# Swapping side chains on a minibinder for MbtB

The target was phenyloxazoline synthase MbtB from Betaproteobacteria, possibly a single domain of it: MTERLTLALRVPDDHPAFPGHFPAQPILPGAALLDLIVEALRESLGRAPGALALASAKFLAPVGPGSQLSVTAVQTASGRWRCSAHDACGAKVAQCEFDWGGAA

The starting design was a 94-residue minibinder: NKIDELRELLREIFFNHFLAFLNQEFEPEEFKKQFEIYVKIYERFLRRFLKFDPETIKKFREMIEKILNNPDKKEEKFQEAYDILVKKLAEQNQ

Backbone model:
Amino acid sequence: MTERLTLALRVPDDHPAFPGHFPAQPILPGAALLDLIVEALRESLGRAPGALALASAKFLAPVGPGSQLSVTAVQTASGRWRCSAHDACGAKVAQCEFDWGGAA
Amino acid sequence: NKIDELRELLREIFFNHFLAFLNQEFEPEEFKKQFEIYVKIYERFLRRFLKFDPETIKKFREMIEKILNNPDKKEEKFQEAYDILVKKLAEQNQ
């Protein structure tokens, strides 16, 4: 049995990473984007912080302040999560796969 | 394979993203402030997503902080930090 969900994620305008990365053109670091994505998924699913292990990630387009992202996540039959994020124009900005132990 | 994909991800994040930040010109106090913000972001990523233990993260931070005193060796220091993390990934997957 698989699980699929889609949620909206707004990147904070004032994320602490933006002033230094980069002053003339703010771009969210990929590590911070993954953290925002997983937090949004965790909250939507009602999960406690649990054992999470990243298997892969790709960052395909820059993400700036206030970006409106659509996050789609699928849990496969093996239990692995596959996740992608698209911007308001429909362009994929990131994808990742991870194992996530424990259900909330 | 999984270790190869994680090694490439670490390389992308550290060499393409964090190193690009280190190449920005800031006033020294502002650079130090921004550096701390980015180190914390990457420490959280290592802990949460890659499950590194506190001692490995401490070694990483110490190596990265040496860049502040040796800016002409920043790529060398990043390579050393990357090698520490790759070694730990291999140990965790045995």

The site on the target comprised a loop region from H15 to P23, a helix carrying nonpolar A31, L34 and V38 beside acidic D35 and E39, and a strand around L54 to F59. The binder met it mainly with its first two helices. All structures and binding effects here were computed, not measured.

Each mutant added two swaps to the current lead, the best design so far, so neither swap could be judged alone.

## F21L and L50Q

With F21L and L50Q in place, the mutant was predicted to bind less well than the starting design. In helix 1, F21 had rested on target G20, which the smaller leucine hardly reached. In helix 2, Q50 traded a faint contact with target L54 for packing on A51. Looser contact with the target's loop may have been the cost.

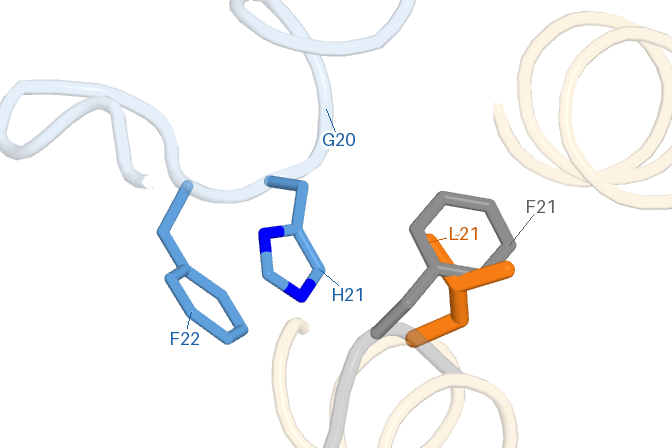
F21L near target G20, H21 and F22, with the old side chain gray, the new one orange and target residues blue. These views use one predicted model apiece and draw its polar contacts as dashes; the text goes by what most predictions agree on, which may be fewer bonds.

## I37V and A90L

The I37V and A90L mutant had higher predicted affinity than the start and became the current lead. Valine, one carbon smaller than isoleucine, kept helix 2 against target P16. Position 90, in helix 4, had no lasting target contact before or after. The contacts did not explain the gain.

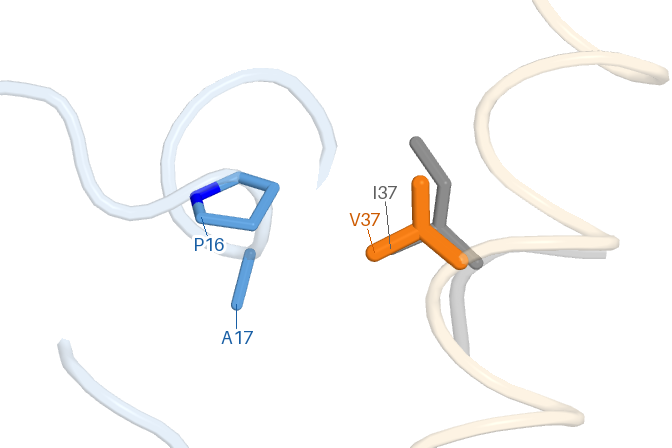
I37V beside target P16 and A17.

## Q34S and I41V

The model said Q34S and I41V, both in helix 2, greatly weakened the interface. Q34 had hydrogen-bonded to the backbone of target P16 and packed against P19 and G20, whereas serine only grazed the latter pair. V41 still met target A31 and A32, making serine's short reach the likelier problem.

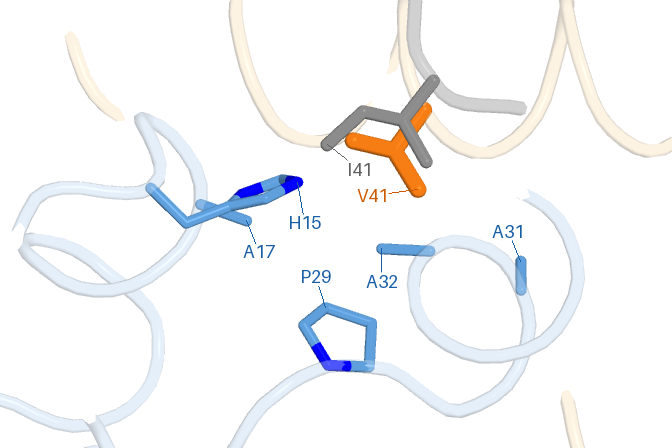
I41V among target H15, A17, P29, A31 and A32.

## L6G and F21Y

L6G and F21Y rendered the binder far less potent in predicted binding. Glycine gave up L6's packing on target L54 and A55, and its flexibility may also have loosened helix 1. Y21 only skimmed target G20 and F22, where phenylalanine had sat against G20.

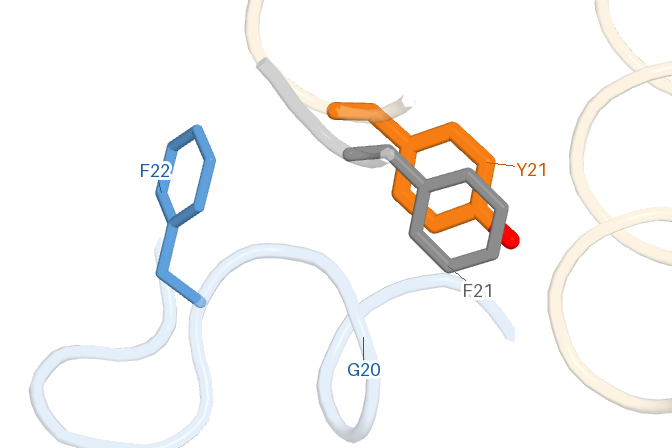
F21Y next to target G20 and F22.

## L50M and K51I

Against L50M and K51I, the current lead was expected to remain the better binder. M50 lost a marginal contact with target L54, while I51, in the following loop, kept target A53 and added L52. Elsewhere, binder R44 lost its salt bridge to target E39, and binder F45 left target L34, perhaps outweighing the added packing.

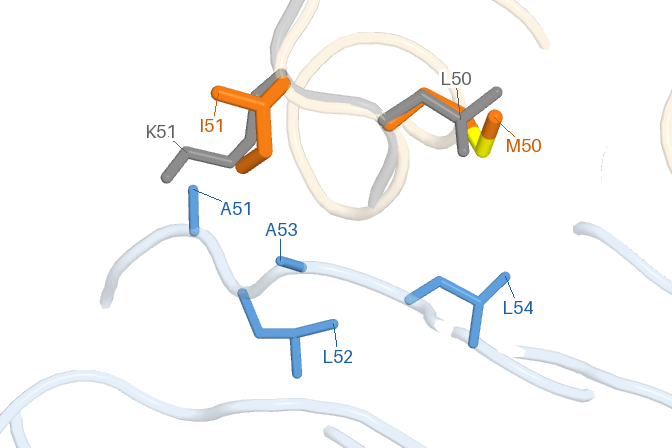
K51I and L50M alongside target A51 through L54.

## E12Y and Q34V

Predicted affinity was lower with E12Y and Q34V. Tyrosine gave helix 1 a new contact with target F59. V34 kept target G20 but lost P19 and the hydrogen bond to P16, suggesting that valine, like serine, was too short here.

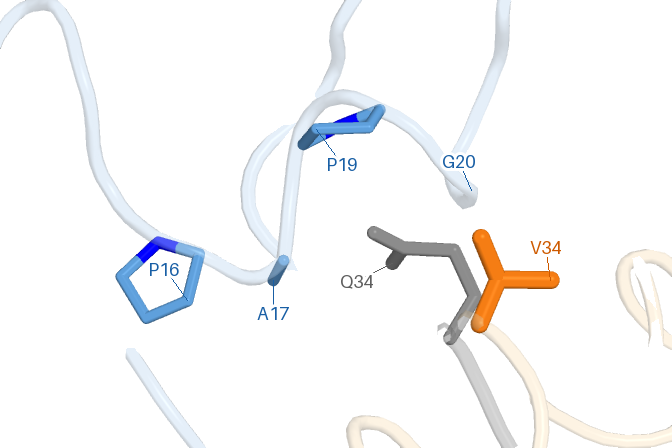
Q34V near target P16, A17, P19 and G20.

## F21D and Y38L

In the model, F21D and Y38L weakened the interface severely. From helix 2, Y38 had packed against target A17, G20 and H21 and hydrogen-bonded to their backbone. Leucine, lacking a hydroxyl, kept only the H21 packing. D21 gained a hydrogen bond to target H21, but the binder shifted position, plausibly because an anchor was gone.

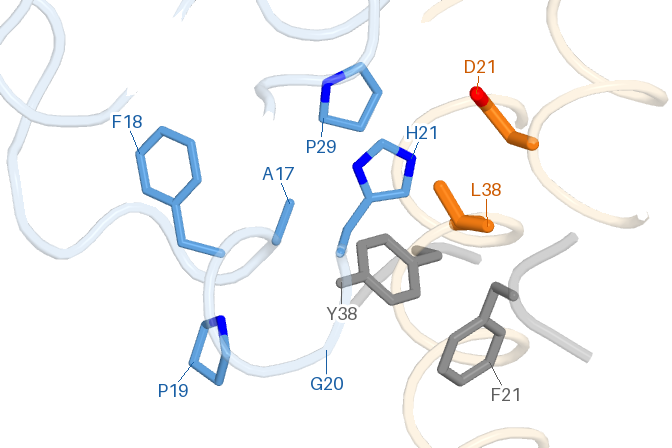
Y38L and F21D with target A17 through H21 and P29.

## Q24M and L50I

Q24M and L50I made the design a much poorer predicted binder. Loop residue 24 still lay against target F22, and I50 lost only a glancing contact with target L54. Binder L6 and F45 also left that leucine as L9 reached it, but the local changes hardly explained so large a drop.

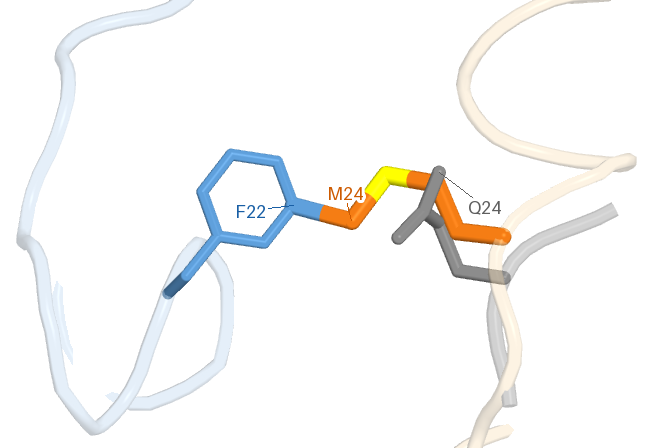
Q24M beside target F22, with the old binder laid onto the new pose.

## E5Y and F45W

With E5Y and F45W, the mutant was predicted to fall far behind the current lead. In helix 1, Y5 settled on target A55 and S56 and hydrogen-bonded to the A57 backbone. In helix 2, W45 retained target A31 and L34 but lost L54. Tryptophan may have been too bulky for this nonpolar patch.

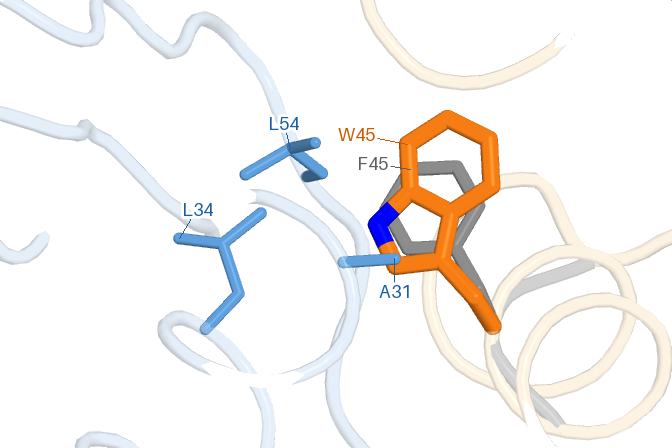
F45W facing target A31, L34 and L54.

## E12Q and V37L

The E12Q and V37L mutant showed lower computed affinity. Q12 merely brushed target F59, and L37 met target P16 as valine had. The cost may have been indirect, since binder L6, Q34 and I41 lost packing on target L54, P19 and A32, respectively.

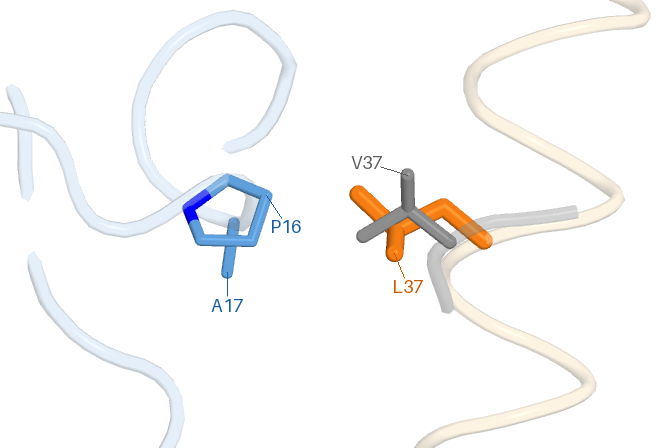
V37L next to target P16 and A17.

## E5M and H17D

The model said E5M and H17D strengthened the interface, and both joined the current lead. In helix 1, H17 had scarcely reached target H21, but aspartate packed against it and formed a hydrogen bond. A carboxylate is a good acceptor for a histidine NH, making this the more plausible source of the gain. M5, like glutamate, only grazed target A55 and S56.

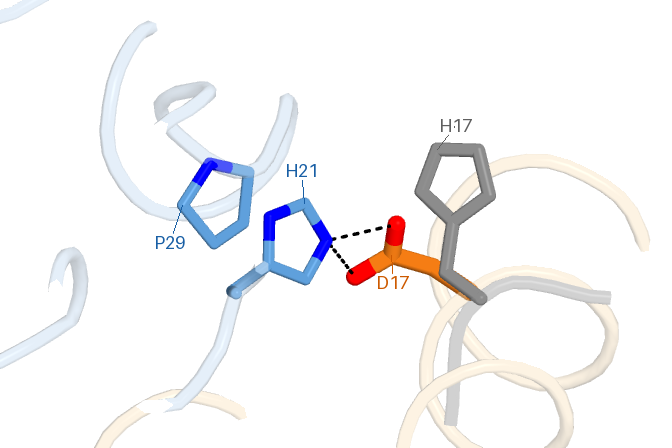
H17D with target H21 and P29.

## M5E and Q24K

M5E and Q24K left the binder less potent in modelled binding. The restored glutamate packed against target S56, and lysine kept position 24 on target F22. Binder L9 left target L54 and S56 while other helix 1 contacts formed, so no clear cause emerged.

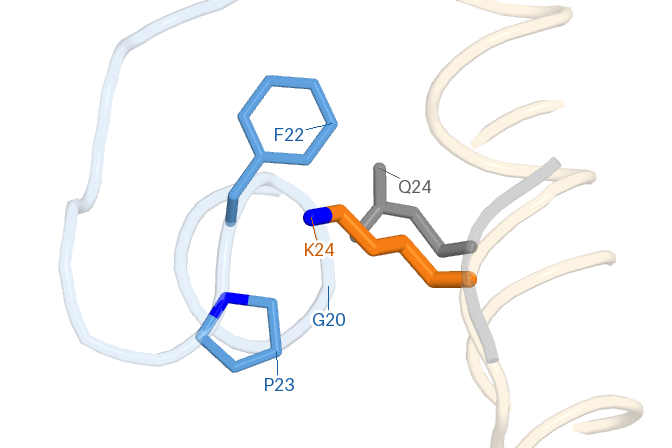
Q24K near target G20, F22 and P23.

## V37Y and F45L

Set against V37Y and F45L, the current lead was predicted to be much the better binder. Y37 reached target A17 as well as P16. L45, however, held only target A31, losing L34 and L54. Together with the tryptophan mutant, this suggested that the patch suited phenylalanine's size and shape.

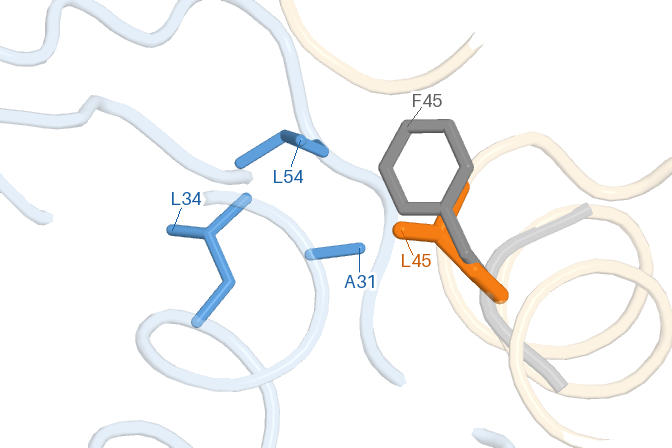
F45L opposite target A31, L34 and L54.

## F21K and R44V

Computed affinity fell with F21K and R44V. F21 had by now been only lightly engaged, and lysine added hydrogen bonds to the backbone of target A17 and P19. In helix 2, valine gave up R44's salt bridges with target D35 and E39, and losing a polar partner for those acids may have mattered more.

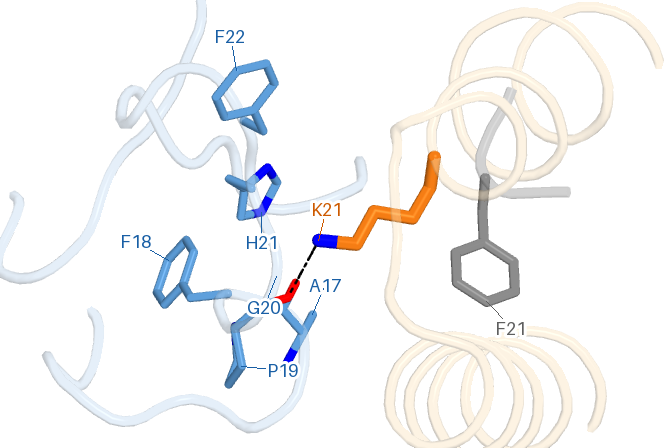
F21K along target A17 through F22.

## R44V and F49L

According to the model, R44V and F49L weakened the interface. Valine again removed the salt bridges. Near the end of helix 2, L49 kept the backbone hydrogen bond to target L54 and the packing on L34 and V38. It lost the ring's packing on target D35, L52 and L54, probably covering too little surface.

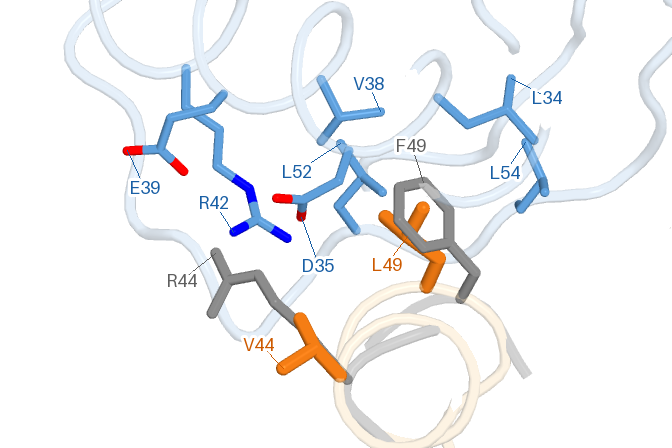
F49L and R44V with target L34, D35, V38, E39, L52 and L54.

## Q34L and R44N

Q34L and R44N rendered the binder more potent in predicted binding, and both were carried forward. Binder L34 gave up a hydrogen bond to the target G20 backbone but still packed against both P19 and G20, as neither serine nor valine had. N44 replaced the salt bridges with a hydrogen bond to target D35, which valine could not offer. Reach seemed to matter at 34, and polarity at 44.

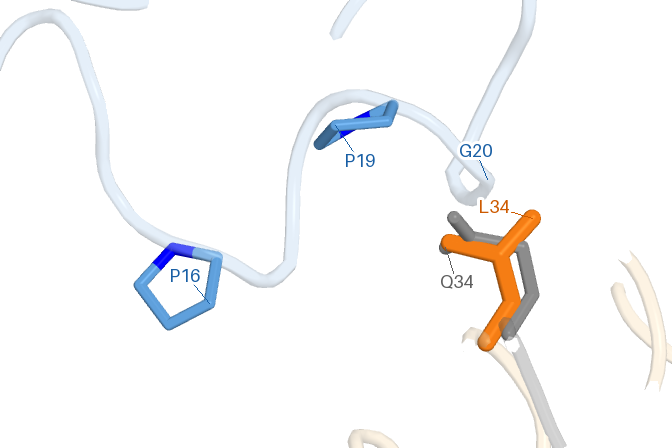
Q34L beside target P16, P19 and G20.

## E8D and R48L

With E8D and R48L, the mutant was expected to bind less well than the current lead. Position 8, in helix 1, made no steady target contact either way. In helix 2, R48 had formed salt bridges with target D35 and E39 and hydrogen bonds to the backbone of G50 and L52. Leucine lost all of these, apparently a greater cost than any repulsion between the arginine and target R42.

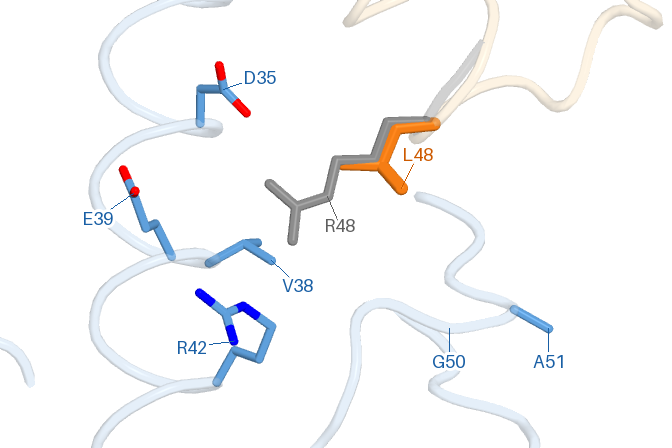
R48L among target D35, V38, E39, R42, G50 and A51.

## The final design

The best design came from the Q34L and R44N mutant and also carried I37V, A90L, E5M and H17D. It was predicted to bind far better than the start, with a confidently modelled interface.

Its sequence was: NKIDMLRELLREIFFNDFLAFLNQEFEPEEFKKLFEVYVKIYENFLRRFLKFDPETIKKFREMIEKILNNPDKKEEKFQEAYDILVKKLLEQNQ

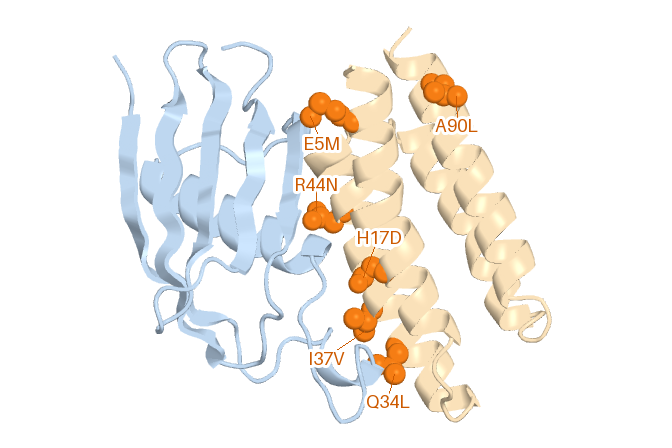
The final complex, with the target pale blue, the binder pale orange and side chains that differ from the start as orange spheres.

## What this target wanted

The predictions favored an aromatic core on helix 2: binder Y38 hydrogen-bonding to the target's loop backbone, with F45 and F49 covering the nonpolar patch around target L34 and L54. Binder L9 and I13, never swapped, added nonpolar packing along the target's strand.

Around that core, the favored binder had leucine at 34 against target P19 and G20, a compact valine at 37 on target P16, and aspartate at 17 paired with target H21. Facing the target's acids, it had arginine at 48 and a polar residue at 44, where neutral asparagine sufficed.

Although paired swaps left individual blame uncertain, the predictions argued against replacing the core aromatics with leucine, enlarging F45, shortening residue 34, putting glycine at 6, or making 44 or 48 nonpolar. Every mutant that changed binder E12, F21, Q24 or L50 also fell behind, and new contacts elsewhere never rescued one that had altered a core aromatic.